Fitting a minibinder to a glycosyl transferase domain

This site on a gammaproteobacterial glycosyl transferase family 28 C-terminal domain-containing protein posed a mixed chemical problem. Its helices offered greasy side chains interspersed with charged ones, while nearby loops offered polar groups and exposed backbone. A binder had to cover the former without stranding hydrogen-bonding groups away from water. All structures here were computed, and every verdict on binding came from a prediction about the interface, not an experiment.

Target sequence: MILLLLGTNPYPFNRLLHAVDEWAKNNDQYIVAQTGHTPTDNVSIECHDFVDYSQIIEWIKQAEIVICQGGFGSIKDCIKYNKSIIAVPRNPEYNECQDSQIELVEALAEEGRIIPLYDVENLHDVIKQAVKFSPPESMISEIPVLVADTINEYIGLASK

Starting binder: GDKELEELIRRAIIRNSKKIVESDDNDKDLEEIARELVKAVPEVSEEEMLRRVKKEFDKMDDR

Structure prediction before any mutation:
Amino acid sequence: MILLLLGTNPYPFNRLLHAVDEWAKNNDQYIVAQTGHTPTDNVSIECHDFVDYSQIIEWIKQAEIVICQGGFGSIKDCIKYNKSIIAVPRNPEYNECQDSQIELVEALAEEGRIIPLYDVENLHDVIKQAVKFSPPESMISEIPVLVADTINEYIGLASK
Amino acid sequence: GDKELEELIRRAIIRNSKKIVESDDNDKDLEEIARELVKAVPEVSEEEMLRRVKKEFDKMDDR
Repeated sequence: MILLLLGTNPYPFNRLLHAVDEWAKNNDQYIVAQTGHTPTDNVSIECHDFVDYSQIIEWIKQAEIVICQGGFGSIKDCIKYNKSIIAVPRNPEYNECQDSQIELVEALAEEGRIIPLYDVENLHDVIKQAVKFSPPESMISEIPVLVADTINEYIGLASK
Repeated sequence: GDKELEELIRRAIIRNSKKIVESDDNDKDLEEIARELVKAVPEVSEEEMLRRVKKEFDKMDDR
């Protein structure tokens, strides 16, 4: 089973839903989608707009691969159960969110936690990669050091 | 300005994303981020910084 999580963001994520639905037409794979506020007119895959959190967790446990929107909550839930995760950041240029998710997805992908998908035309290749993906063991980082690094980078970019 | 502070906070949260996604207590993580940020932005109280950090995190804590 592939699980698609669009989350509860009030902005529709049509770009991702339609890309996955189109991919499913050419691939014999069981897909369950939690779609939230995204309209599902003319969508063939099994869609559920809103479900209890316990149901989301049960689907995460069952899934071979999770395709999820690039929100902290969605990604955190999948990481907790050590899933192979394709994270697709919402982009305000497409009216998919107020605040871009691209930087968060890039950061977690750089750490080896998730597989990023920026251009949905690459969905098939990224799914193939996700079948073989093994997320790394959890590591603890020290927040004070990372905040200090962030401040230094920000000051350096703004300095004159 | 407020936009520059929002961007600093946003970057601090993103830089700590690995800890946040692996942690059982994100409120504690956000408190620690706020404490460190006030060291560089002393005109903002720790209480106000935490409020701003939580606000920026809520925008990202899309479930």

The binder had 63 residues, forming three helices and a short tail. At each step, a script made a pair of swaps in the best binder so far, the incumbent, and the variant was compared with it.

Step 1, I20→Q with R63→Q, ranked far worse. The binder's I20 had rested against target F72, while its terminal R63 had lain against target Y53 and G73 and formed a salt bridge with D77. The variant had no reliable pose. Losing either the hydrophobic contact or the charge pair could have been responsible.

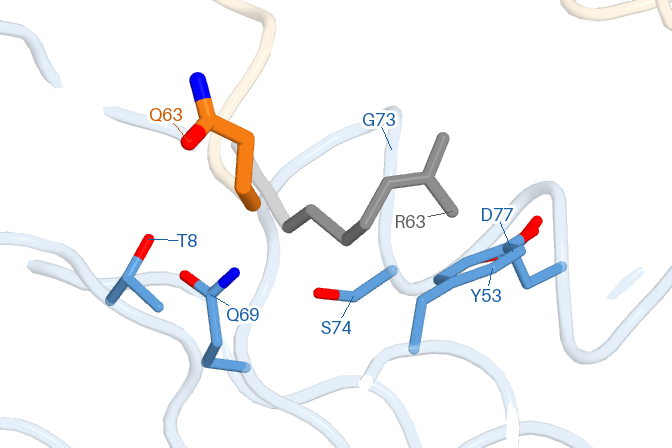
R63→Q near target Y53, G73 and D77, with the old side chain gray, the new one orange and target residues blue. Throughout, dashed lines are the polar contacts of just the one model drawn; the text counts only contacts that most of the models share.

Step 2 tried R15→K and E32→R, and predicted affinity hardly moved. In the first helix, R15 gave up a salt bridge to target E153; in the second, E32 gave up packing against target I143 and P144. Neither replacement found a steady partner, so these contacts looked dispensable. The starting design stayed.

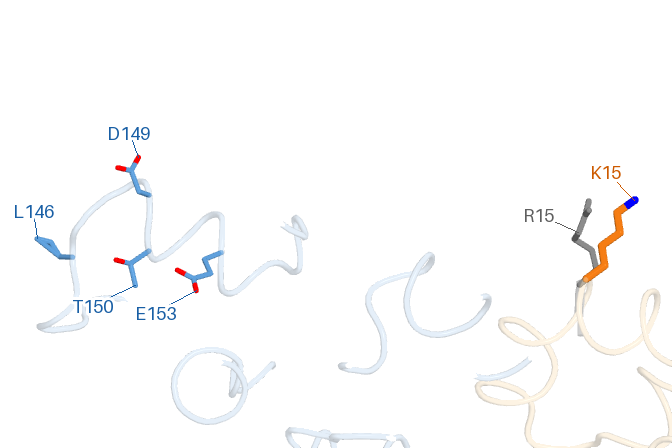
R15→K beside target L146, D149, T150 and E153.

With M60→L and D61→Y, at the end of the third helix, step 3 was predicted to bind better. L60 kept methionine's backbone hydrogen bond to target F72 but lost its packing there. D61 had hydrogen-bonded to the backbone of target G73, whereas Y61 bonded backbone to backbone with F72 and G73 and also packed against both. A flat ring plausibly suited the exposed surface of a glycine, though the swaps were not tested separately. Both entered the incumbent.

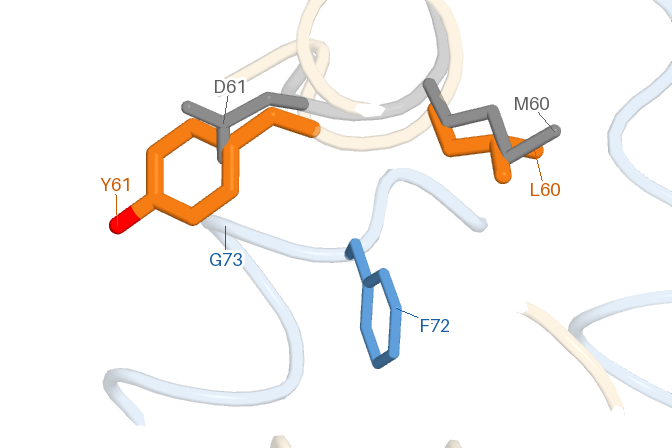
M60→L and D61→Y with target F72 and G73.

Step 4 combined R10→Y with A40→G and scored far below the incumbent. R10, in the first helix, had hydrogen-bonded to the backbone of target S100 and paired with E103, while A40 had touched target I151. No trustworthy pose emerged. Tyrosine lacks the positive charge, and glycine removes a methyl group and tends to loosen helices, so either could have hurt.

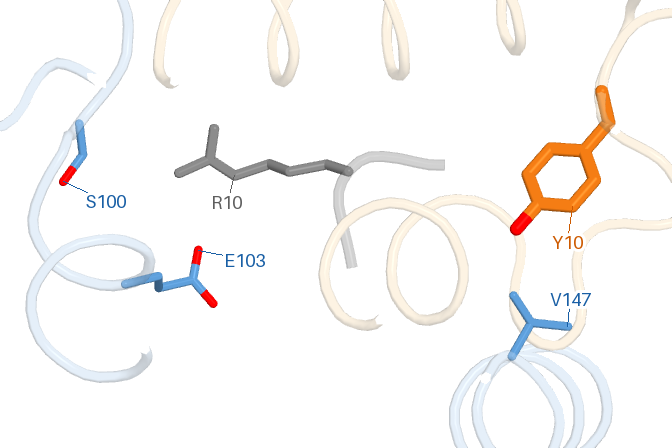
R10→Y near target S100, E103 and V147, with the variant laid onto the earlier design's pose.

In step 5, E36→F and D62→E ranked worse. F36 lay against target V147, as the glutamate had. In the tail, E62 retained hydrogen bonds to target N9, Q69 and Q101 and added backbone bonds to G73 and S74. The contacts did not explain the decline, and the variant was dropped.

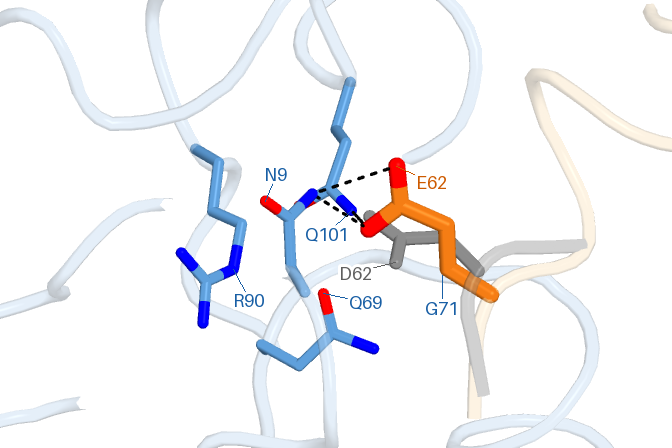
D62→E among target N9, Q69, R90 and Q101.

Step 6, E4→K and L8→A, was predicted to be harmless but no improvement. Near the binder's N-terminus, E4 had only grazed target Y154, while K4 reached Y154 and L157. Trimming L8 surrendered target T150 and I151 but kept Y154. The changes may have offset each other, or this end may have mattered little.

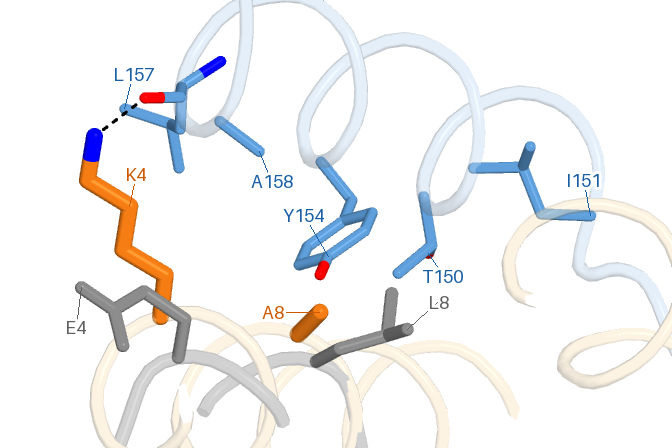
E4→K and L8→A facing target T150, I151, Y154 and L157.

R11→K and E36→D left step 7 level with the incumbent. R11 had leaned on target T150 and E36 on target V147, and neither shorter replacement held a steady contact. Apparently both contacts could be spared, but the pair was not kept.

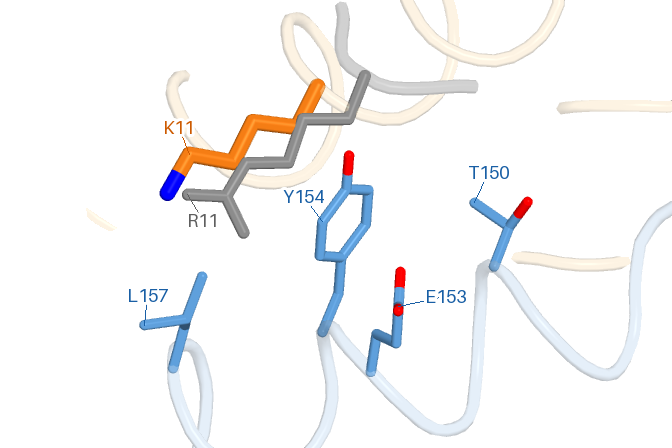
R11→K near target T150, E153 and Y154.

Step 8 paired R11→K with K18→A, and predicted affinity rose. K11 just brushed target T150, and A18 still touched target E111, as the lysine had. Nearby, binder N16 and K19 gained packing on target I143, and the backbone of I20 gained a hydrogen bond to target K76. Since R11→K had brought no gain with its previous partner, K18→A was the likelier contributor, perhaps because a small, helix-favoring residue let the first helix settle. Both swaps were carried forward.

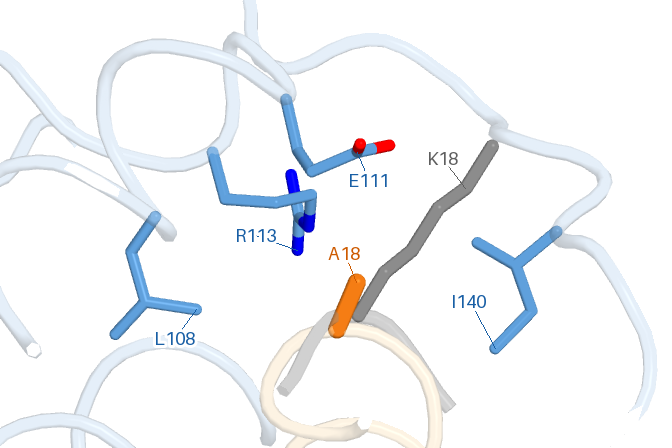
K18→A beside target L108, E111 and R113.

For step 9, R15→G with K19→M, the ranking was essentially unchanged. Glycine lost the salt bridge to target E153 and most of the contact with L146. Methionine stayed on target I143, trading I140 for S141. Position 15 had again shed its charge pair without an evident net cost, and the incumbent stood.

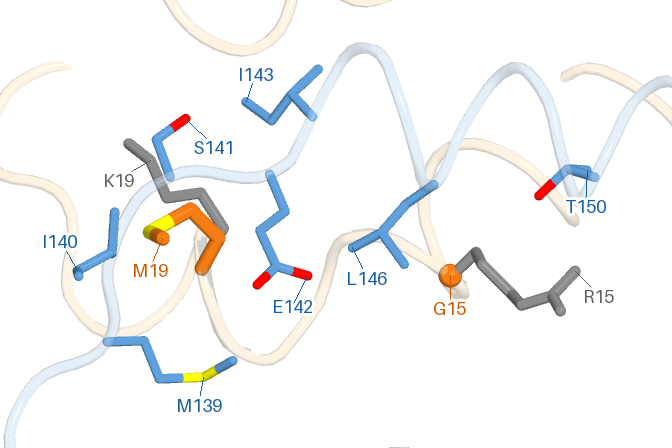
R15→G and K19→M near target I140, S141, I143 and L146.

Step 10 brought I14→R and A18→H, and was predicted to bind far worse. I14 had packed against target E103, and A18 against target E111. Those acids might have seemed good partners for basic groups, yet the variant had no dependable pose. The face also carried target L104, A107 and L108, which may have been poor surroundings for the new polar side chains.

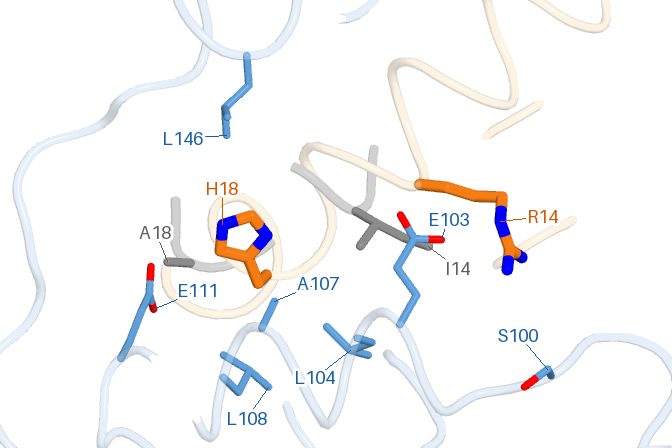
I14→R and A18→H facing target E103, L104, A107, L108 and E111.

With E32→V and Y61→V in step 11, predicted affinity fell sharply. V32 added target P144 to the existing contact with I143. V61 kept the backbone bonds to target F72 and G73 but no longer packed against them. That suggested the ring mattered, although valine's poor fit to helices could have counted at either position.

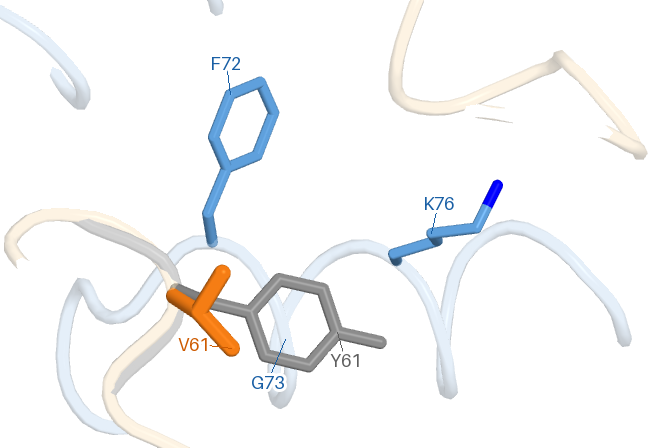
Y61→V beside target F72, G73 and K76.

Step 12, S17→F with N26→L, ranked far worse. Binder S17 had sat against target F72 and L108, and phenylalanine reached K76 and I79 as well. L26 lost asparagine's faint contact with target K76. Meanwhile, binder R10 lost its bond to target S100, A18 left E111, and I20 lost its bond to K76. The ring may have wedged the first helix out of place, gaining neighbors at the expense of fit.

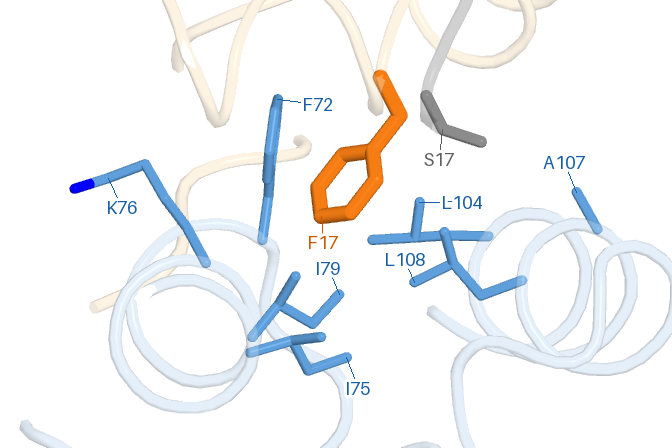
S17→F among target F72, K76, I79 and L108.

E32→L and E36→W, in step 13, scored below the incumbent. L32 touched target P144 as well as I143, while W36 covered the same target P144 and V147 as the glutamate. Elsewhere, binder L8 lost target I151 and binder L37 lost V147. Extra hydrophobic bulk on the second helix may have disturbed the existing packing.

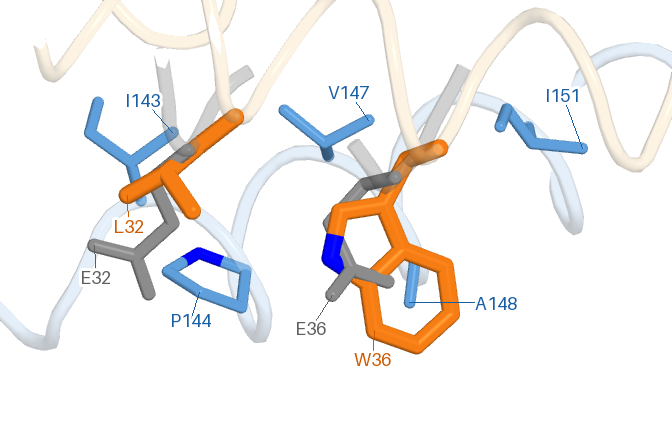
E32→L and E36→W over target I143, P144 and V147.

Step 14 made R10→E and E36→D, a pair predicted to be harmful. E10 forfeited the bond to target S100 and put a negative charge beside target E103, replacing a salt bridge with likely repulsion. D36 let go of target P144 and V147. Because E36→D had been tolerated in step 7, on an earlier incumbent, the charge reversal was the stronger suspect.

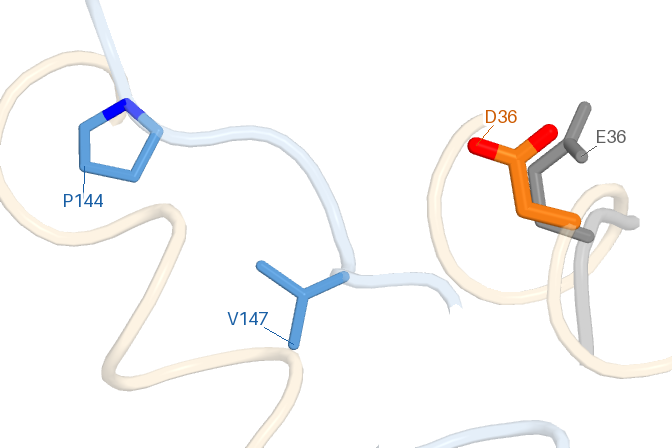
E36→D near target P144 and V147.

In step 15, K59→N and R63→I scored far below the incumbent. N59, in the third helix, lost lysine's contact with target D99. I63 still bonded through its backbone to target T8 and touched G73, but lost Y53 and the salt bridge to D77. Both variants lacking R63 had now fared badly, consistent with a need for its reach and charge, though each carried another swap.

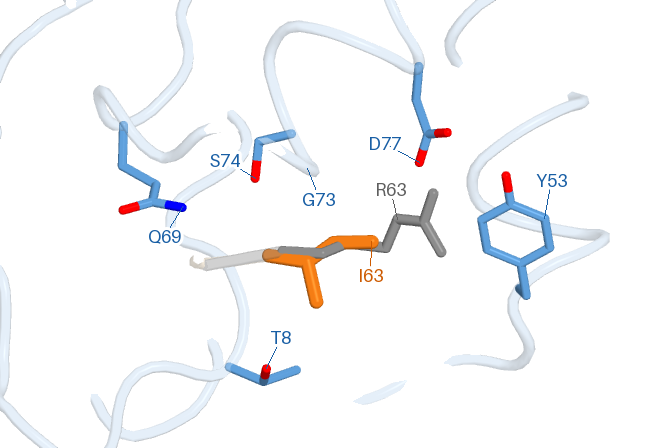
R63→I among target T8, Y53, G73 and D77.

Step 16, S17→H with Y61→L, was predicted to bind worse. H17 added target E111 to serine's contacts, but binder A18 lost E111, V21 lost target L108, and I20 lost its bond to target K76. L61, like valine before it, held the backbone bonds to target F72 and G73 without the packing. Crowding at 17 and the missing ring at 61 were both plausible causes.

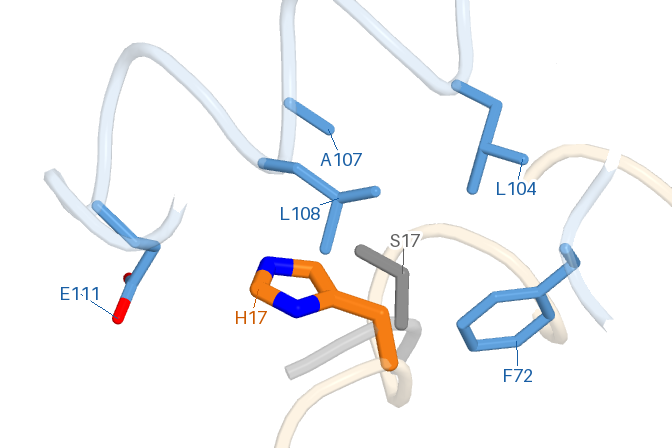
S17→H near target F72, L108 and E111.

Step 17, S17→A with I20→L, ranked better. A17 kept the contact with target L108 and gave up F72. L20, like isoleucine, packed against target F72 and bonded through its backbone to K76. The contacts alone did not explain the gain, but both new residues favor helices, and alanine spared a greasy spot from accommodating a hydroxyl. Both swaps were kept.

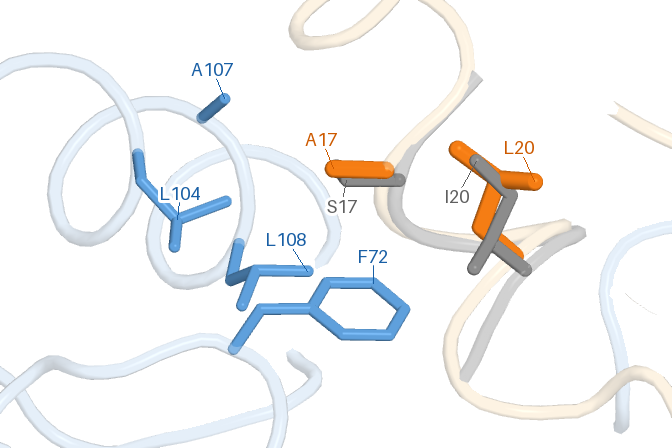
S17→A and I20→L facing target F72, L104, A107 and L108.

That design was the best overall. It carried R11→K, S17→A, K18→A, I20→L, M60→L and D61→Y, and ranked far better than the start, with a confidently predicted interface.

Final binder: GDKELEELIRKAIIRNAAKLVESDDNDKDLEEIARELVKAVPEVSEEEMLRRVKKEFDKLYDR

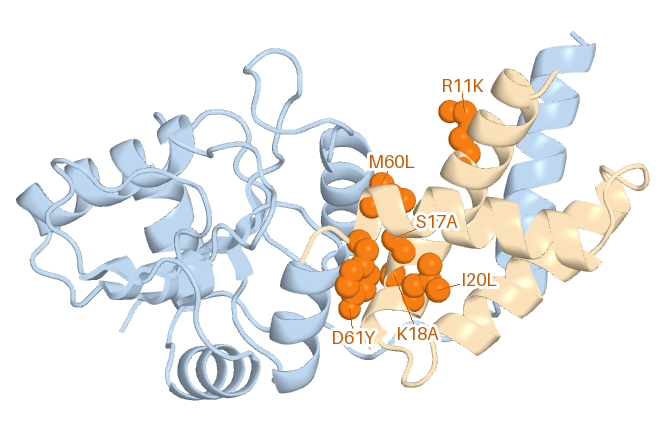
The whole final complex, with the target pale blue, the binder pale orange and side chains that differ from the start shown as orange spheres.

The predictions favored a close hydrophobic fit around target F72 and L108, with small residues at binder 17 and 18, leucine at 20, and tyrosine at 61 against target F72 and G73. Binder V21 also filled this region but was never varied, and isoleucine was the safer choice at 14. Around that core, they favored R10 beside target S100 and E103, R63 beside target Y53 and D77, and retaining D62 at target N9 and Q101. Binder positions 4, 8, 11, 15 and 19 looked more forgiving.

With the caution that every swap was tested in a pair, the predictions argued against rings at binder 17 or 36, aliphatic replacements at 61, an acid at 10, and an uncharged residue at 63. On this target, adding bulk or contacts was no guarantee of better predicted binding.